The target is the bacterial ribonuclease VapC: MRAVDTNVLVRLLTHDDEAQTRIAKRIIAAGETFVLSTVLLETEWVLRGAYRFAQPDVNSALRALGGLRGVTFEAPDVIAQALDWHQEGMDFADAIHLASAGRCDAFVTFDRKFAKRAKTLAATPIKVL

The starting binder is a nanobody: QVQLVESGGGLVQAGGSLRLSCAASGFTGGPLVVYWYRQAPGKEREWVAAIMGSGGTIRYADSVKGRFTISRDNAKNTVYLQMNSLKPEDTAVYYCNVLASGVGERADFYWGQGTQVTVSA

Predicted structure:
């Protein structure tokens, strides 16, 4: 099983370098591809910031990566939950953090806007400081 | 069962226009990303344009910016490439490539068979 970095995923999705895109497609087609949660987080940031993807388009792209034949996410249940909350408007980093905290007694934050949204979406108790 | 059909190619004189279509069928849900590629005789296949999701994100190669416009009709599961101000160097076979899932299958990249565009001087 092989881990891939963010640029492999970015080339696969954007196709803006044809030689690297062909290589990325070949790597994925060979199967046994492992995608780290930190790489997914960086990929979201790159697509949004550098490539100006709209939030629904980033959401769809990340779901497509998880659905690819031969691709395995490090934490598939966490990412699926994070993508559901991201679809509802939550920042992806916030969504991953909250989804990863499912076994915790509470999620503690200074961010009142995040807390208000998180309380309507997640079962994890939210404690605003 | 998964099918991509390009159409709209033909012979046109320089400065003319064509509209290409890529019709998708047999997928679960709509295509997540649709790309247009072209391949001129004796050259490598090159990326031309992309449209993401429901049409919120659109990208073009520098060689076609300002002349080509990509769009989609979600009701028809069809993506269009409007090509204006055509030049002889735009002569190529044009392909659509999509990232999507077939019924009961994981996602994959699918290619159409291509449509020929010929621009005469």
């Amino acid at each position: 099983m092989r881990a891939v970095d963010t640029n492999v995923l970015v080339r696969l999705l954007t196709h803006d370098d044809e030689a690297q895109t062909r290589i990325a497609k070949r790597i994925i087609a060979a199967g046994e591809t492992f995608v780290l949660s930190t790489v997914l987080l960086e990929t979201e940031w790159v697509l949004r910031g550098a490539y100006r993807f709209a939030q629904p388009d980033v959401n769809s792209a990340l779901r497509a990566l998880g659905g690819l034949r031969g691709v395995t996410f490090e934490a598939p249940d966490v990412i699926a939950q994070a993508l559901d909350w991201h679809q509802e408007g939550m920042d992806f980093a916030d969504a991953i953090h909250l989804a990863s905290a499912g076994r915790c007694d509470a999620f503690v934050t200074f961010d009142r806007k995040f807390a208000k949204r998180a309380k309507t979406l997640a079962a994890t108790p939210i404690k605003v400081l | 069962q998964v099918q991509l059909v390009e159409s709209g190619g033909g012979l046109v004189q320089a400065g003319g226009s064509l509209r290409l279509s890529c019709a998708a069928s047999g997928f679960t849900g709509g295509p997540l990303v649709v790309y247009w590629y072209r391949q001129a005789p004796g050259k490598e296949r090159e990326w031309v344009a992309a449209i993401m999701g429901s049409g919120g994100t659109i990208r073009y190669a520098d060689s076609v910016k300002g002349r080509f416009t990509i769009s989609r009709d979600n009701a028809k599961n069809t993506v269009y490439l409007q090509m204006n101000s055509l030049k002889p160097e735009d002569t190529a076979v044009y392909y659509c490539n999509v990232l999507a899932s077939g019924v009961g299958e994981r996602a994959d990249f699918y290619w159409g068979q291509g449509t020929q565009v010929t621009v005469s001087a």

The site is mostly helix and loop. The binder's CDR1 and framework cover the target's Leu13 to Arg22, CDR2 lies against its Tyr51 to Asp57, and CDR3 reaches its Leu12, Lys25 and Ala64 to Val71. Numbering is sequential along each chain and follows no antibody scheme. All structures and binding outcomes here are predictions, with no experiment behind them. Each design is compared with the parent sequence, the best so far, and is kept only if it improves on it.

With Ser54 to Arg introduced in CDR2, the predicted affinity of the binder falls. The serine only grazes the target's Asp57, and the arginine variant cannot be placed reliably. Opposite charges might seem a good match, but there may be too little room for so long a side chain.

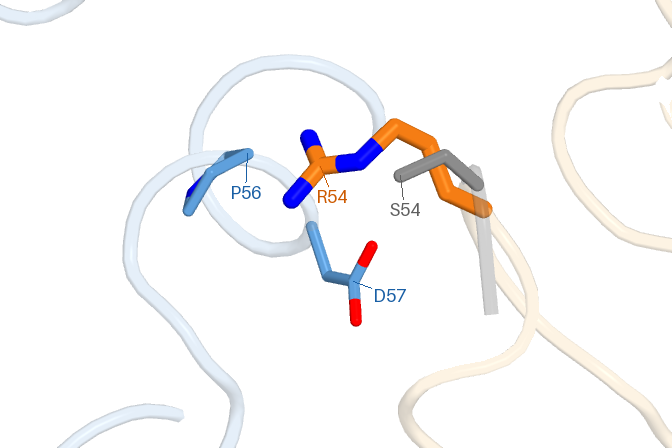
Ser54 to Arg near the target's Pro56 and Asp57, with the old side chain gray, the new one orange and target residues blue. Only one of the repeated predictions is pictured each time, with dashes for its possible hydrogen bonds; the text goes by what most predictions agree on, which may be fewer bonds.

Predicted affinity for the Asp108 to Ser variant goes down. This CDR3 aspartate forms a salt bridge with the target's Arg69, which neutral serine cannot replace. That loss is a plausible cause, though the variant's binding geometry is uncertain.

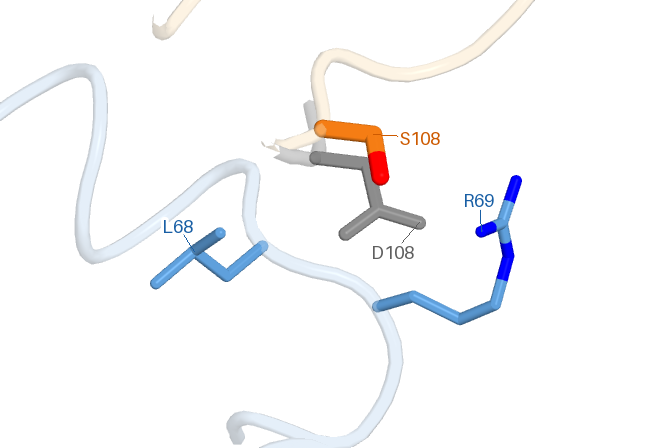
Asp108 to Ser, laid onto the parent's pose, near the target's Leu68 and Arg69.

The modelled affinity of the Gly56 to Arg variant comes out far ahead. The CDR2 glycine merely brushes the target's Ala54 and Asp57, whereas arginine rests against its Ala54 and Pro56. The gain probably comes from covering more surface, since no salt bridge appears. Although the binder's Leu32 loses contact with the target's Ala64, this design becomes the parent sequence.

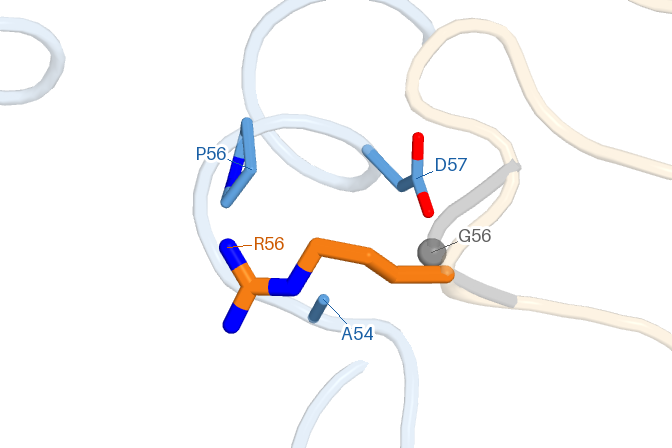
Gly56 to Arg beside the target's Ala54, Pro56 and Asp57.

With Thr57 to Asn introduced, computed affinity drops sharply. This CDR2 threonine lies against the target's Phe53 and Asp57 and hydrogen bonds to Asp57 and the backbone of Ala54. The variant finds no dependable binding mode, suggesting that asparagine, though polar, cannot reproduce the fit of a compact hydroxyl and methyl pair.

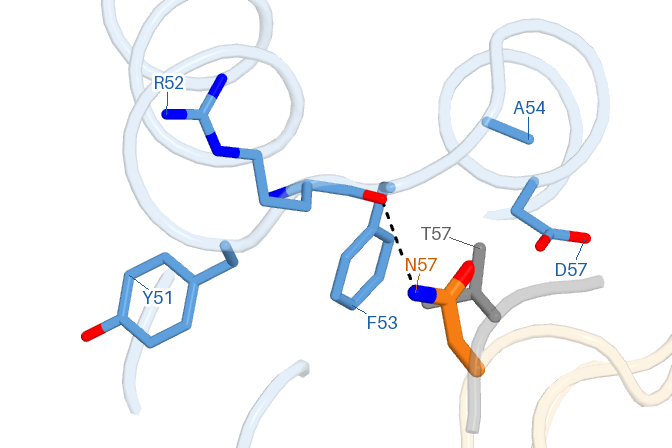
Thr57 to Asn beside the target's Tyr51 to Ala54 and Asp57.

Predicted affinity for the Asn97 to Tyr variant in CDR3 declines. Both residues hydrogen bond to the target's Lys25, and tyrosine also presses against its His15 and Lys25. The contacts do not explain the decline, and they show that touching more of the target need not help.

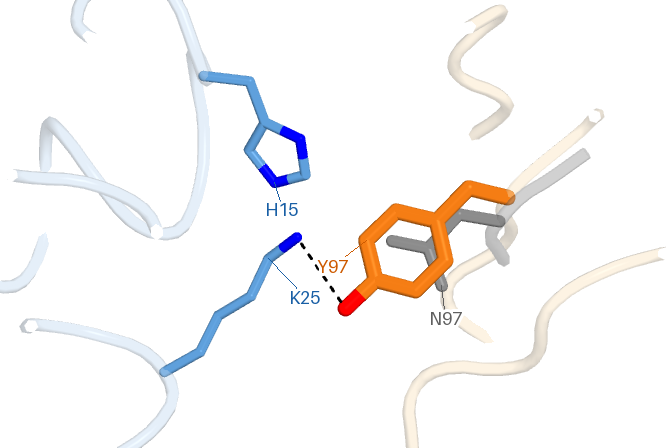
Asn97 to Tyr beside the target's His15 and Lys25.

The expected affinity of the Ser54 to Gly variant comes out far behind. In the current parent, the serine hydrogen bonds to the target's Asp57 through both backbone and side chain. Glycine removes the hydroxyl and may loosen the loop, and the resulting complex is poorly defined.

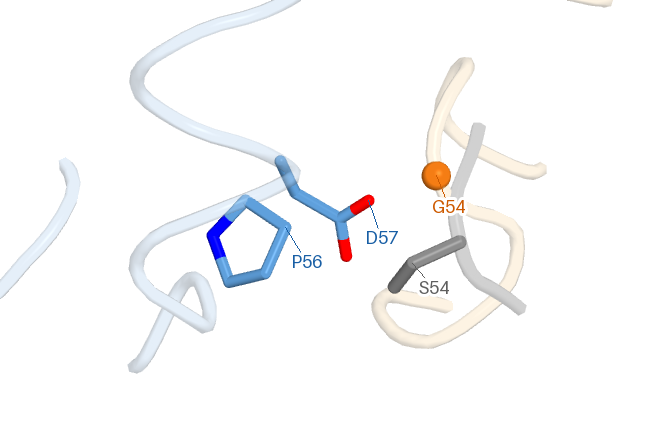
Ser54 to Gly near the target's Pro56 and Asp57.

With Arg56 to Lys introduced, predicted affinity holds roughly steady. Lysine keeps the contact with the target's Ala54 but not with Pro56, so either long, basic side chain seems to serve. The parent retains arginine.

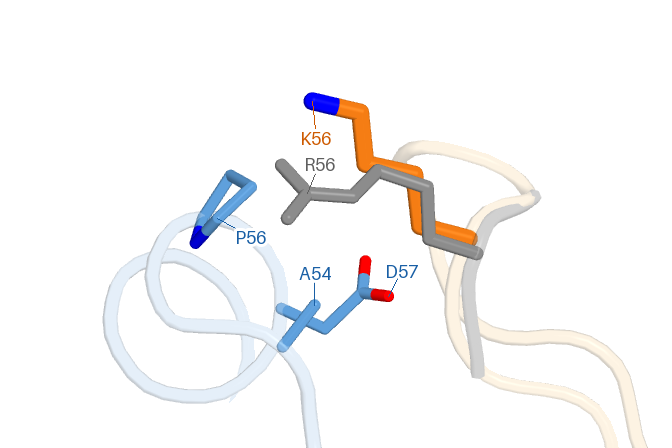
Arg56 to Lys beside the target's Ala54, Pro56 and Asp57.

Computed affinity for the Tyr35 to His variant goes down. The CDR1 tyrosine sits against the target's Leu13 and His15 and hydrogen bonds to the Leu13 backbone. Histidine touches Thr14 and His15 and bonds to His15 instead, apparently a poor exchange for reaching Leu13.

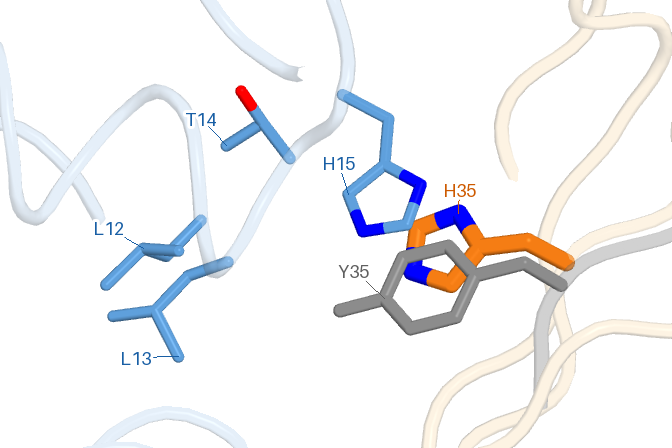
Tyr35 to His beside the target's Leu12 to His15.

The predicted affinity of the Leu32 to Val variant comes out ahead. In the parent, this CDR1 leucine has no stable contact, while valine settles against the target's Ser60 and Ala64. Its shorter, branched shape may suit these small helix residues. Elsewhere, the binder's Arg59 leaves the target's Tyr51, and its Arg106 and Ala107 lose hydrogen bonds to the backbone of the target's Val71 and Arg69, respectively. Val32 joins Arg56 in the parent sequence.

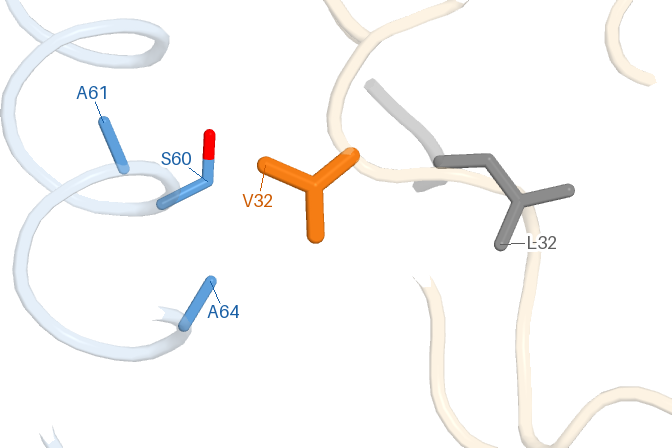
Leu32 to Val beside the target's Ser60, Ala61 and Ala64.

With Arg106 to Pro introduced in CDR3, modelled affinity hardly moves, and the parent stands. Arginine hydrogen bonds to the target's backbone from Gly66 to Leu68 and lies against Gly67 and Arg69. Proline keeps only the Arg69 contact, so those bonds may contribute little overall.

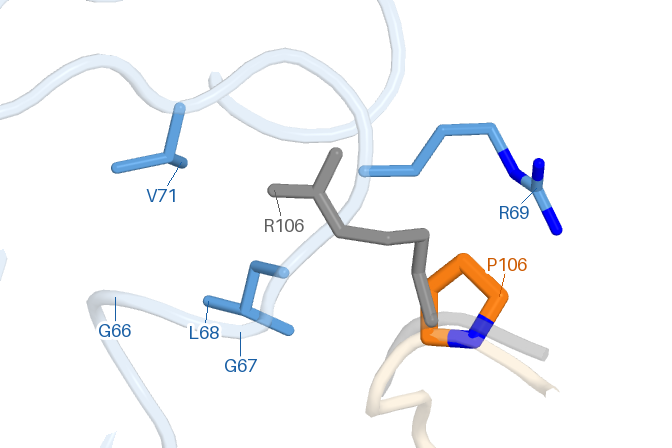
Arg106 to Pro beside the target's Gly66 to Arg69 and Val71.

Predicted affinity for the Phe109 to Leu variant goes down steeply. The CDR3 ring spans the target's Leu12, His15 and Lys25, but leucine reaches only Lys25. Hydrophobicity alone seems insufficient without the breadth of the ring.

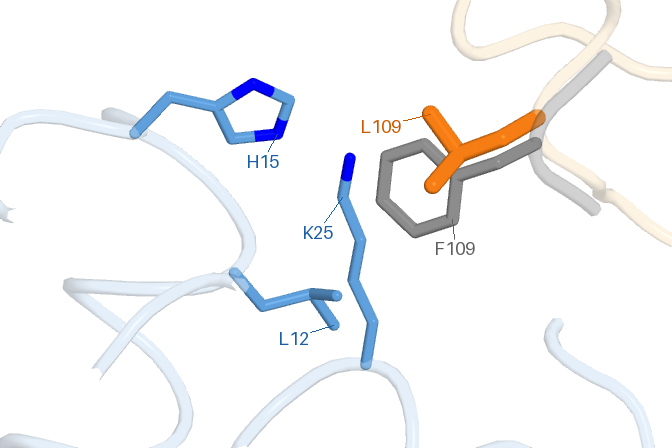
Phe109 to Leu beside the target's Leu12, His15 and Lys25.

The computed affinity of the Arg59 to Glu variant comes out behind. This CDR2 arginine contacts the target's Thr14 and donates a hydrogen bond to its backbone. Glutamate cannot donate that bond, only skims the target's Tyr51, and may be repelled by its Asp16. A contact gained between the binder's Trp47 and the target's Glu18 does not compensate.

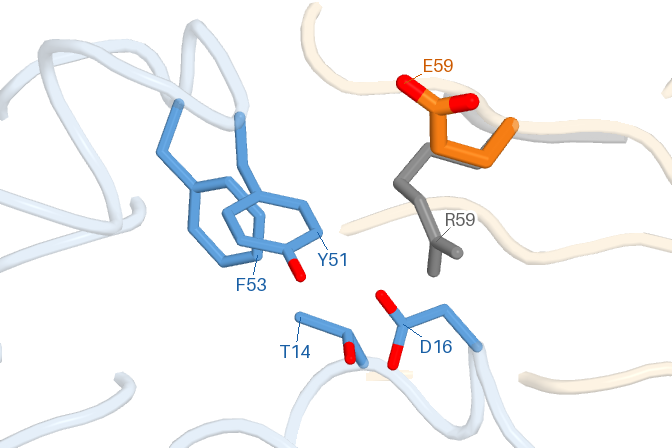
Arg59 to Glu near the target's Thr14, Asp16, Tyr51 and Phe53.

With Tyr35 to Ile introduced, expected affinity falls. Isoleucine touches the target's His15 but, like histidine, loses Leu13, which again suggests that tyrosine's reach and hydroxyl matter. The fall comes despite new interactions of the binder's Tyr37 and Gly53 with the target's Glu18 and Asp57, respectively.

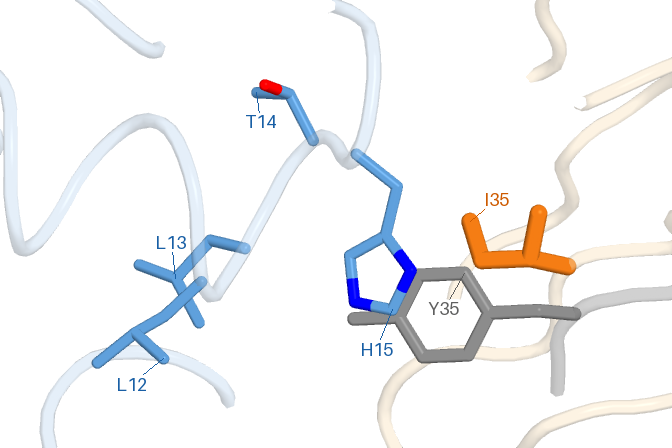
Tyr35 to Ile beside the target's Leu12 to His15.

Predicted affinity for the Leu99 to Val variant plunges. The CDR3 leucine rests on the target's Ala64, and with valine the binder has no clear placement. Valine may be too short to bridge the gap, so a substitution that helps at one position can hurt at another.

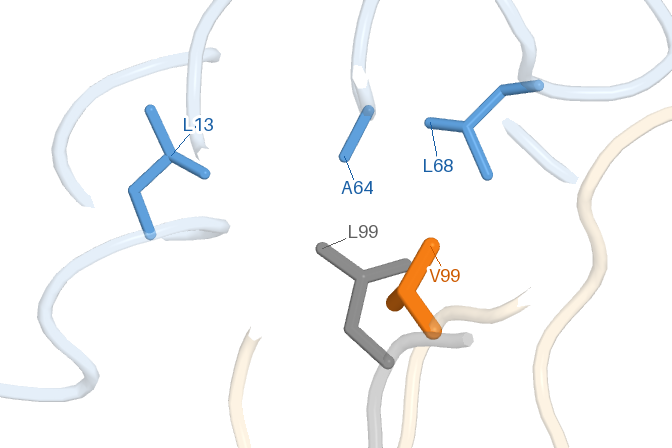
Leu99 to Val near the target's Leu13, Ala64 and Leu68.

The modelled affinity of the Arg106 to Phe variant comes out about even, leaving the parent unchanged. The ring lies against the target's Leu68 and Arg69 without arginine's hydrogen bonds. Together with proline, it suggests a tolerant position.

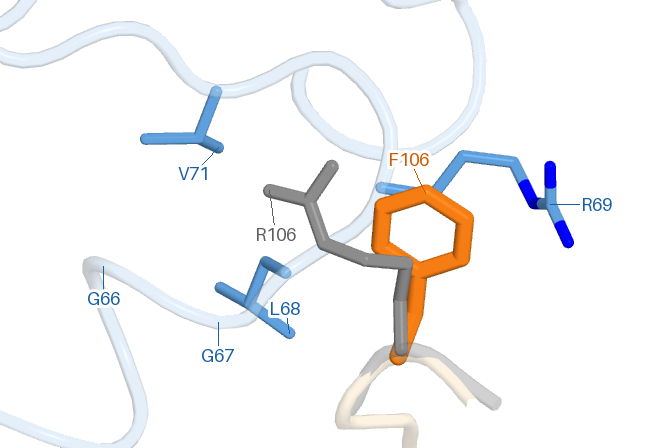
Arg106 to Phe beside the target's Gly66 to Arg69 and Val71.

With Gly53 to Leu introduced in CDR2, predicted affinity rises, and the substitution is kept. Glycine has only a glancing contact with the target's Asp57, whereas the leucine backbone hydrogen bonds to it. The new side chain shows no packing of its own, so it may act by steadying the loop.

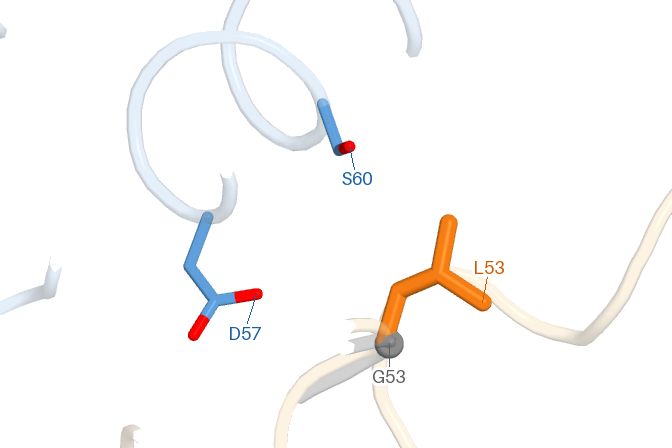
Gly53 to Leu near the target's Asp57 and Ser60.

The best design overall carries Val32, Leu53 and Arg56, has a confidently modelled interface, and is predicted to bind far better than the start: QVQLVESGGGLVQAGGSLRLSCAASGFTGGPVVVYWYRQAPGKEREWVAAIMLSGRTIRYADSVKGRFTISRDNAKNTVYLQMNSLKPEDTAVYYCNVLASGVGERADFYWGQGTQVTVSA

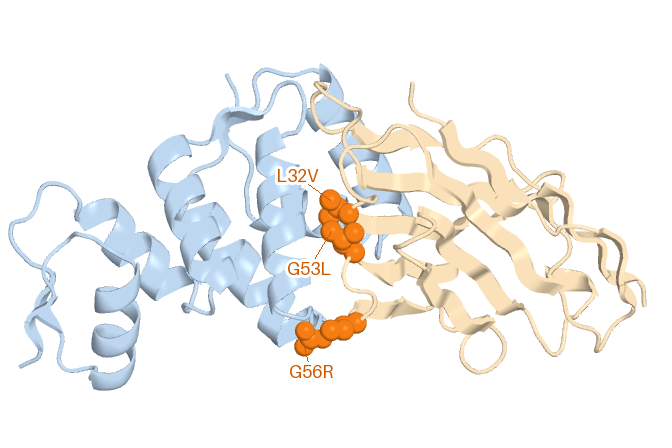
The whole final complex, with the target pale blue, the binder pale orange and the side chains that differ from the start as orange spheres.

For this target, the predictions favor a CDR2 that surrounds the target's Asp57 with hydrogen bonds, using the backbone of the binder's Leu53 and the small hydroxyl side chains of Ser54 and Thr57. They also favor a long, basic residue at binder position 56, lying over the target's Ala54. Around the target's Leu12 to His15 and Lys25, the binder does best with the aromatic Tyr35 and Phe109 and the hydrogen-bond donors Arg59 and Asn97. The target's Ala64 calls for hydrophobic residues of matched length, valine at binder position 32 and leucine at 99.

Binder position 106 accepts varied side chains. Aspartate is preferred to serine at 108, although its salt bridge is absent from the final model. The predictions argue against shrinking the side chains at binder positions 35, 99 and 109, replacing the hydroxyl residues at 54 and 57, adding a bulky ring at 97, or placing a negative charge at 59.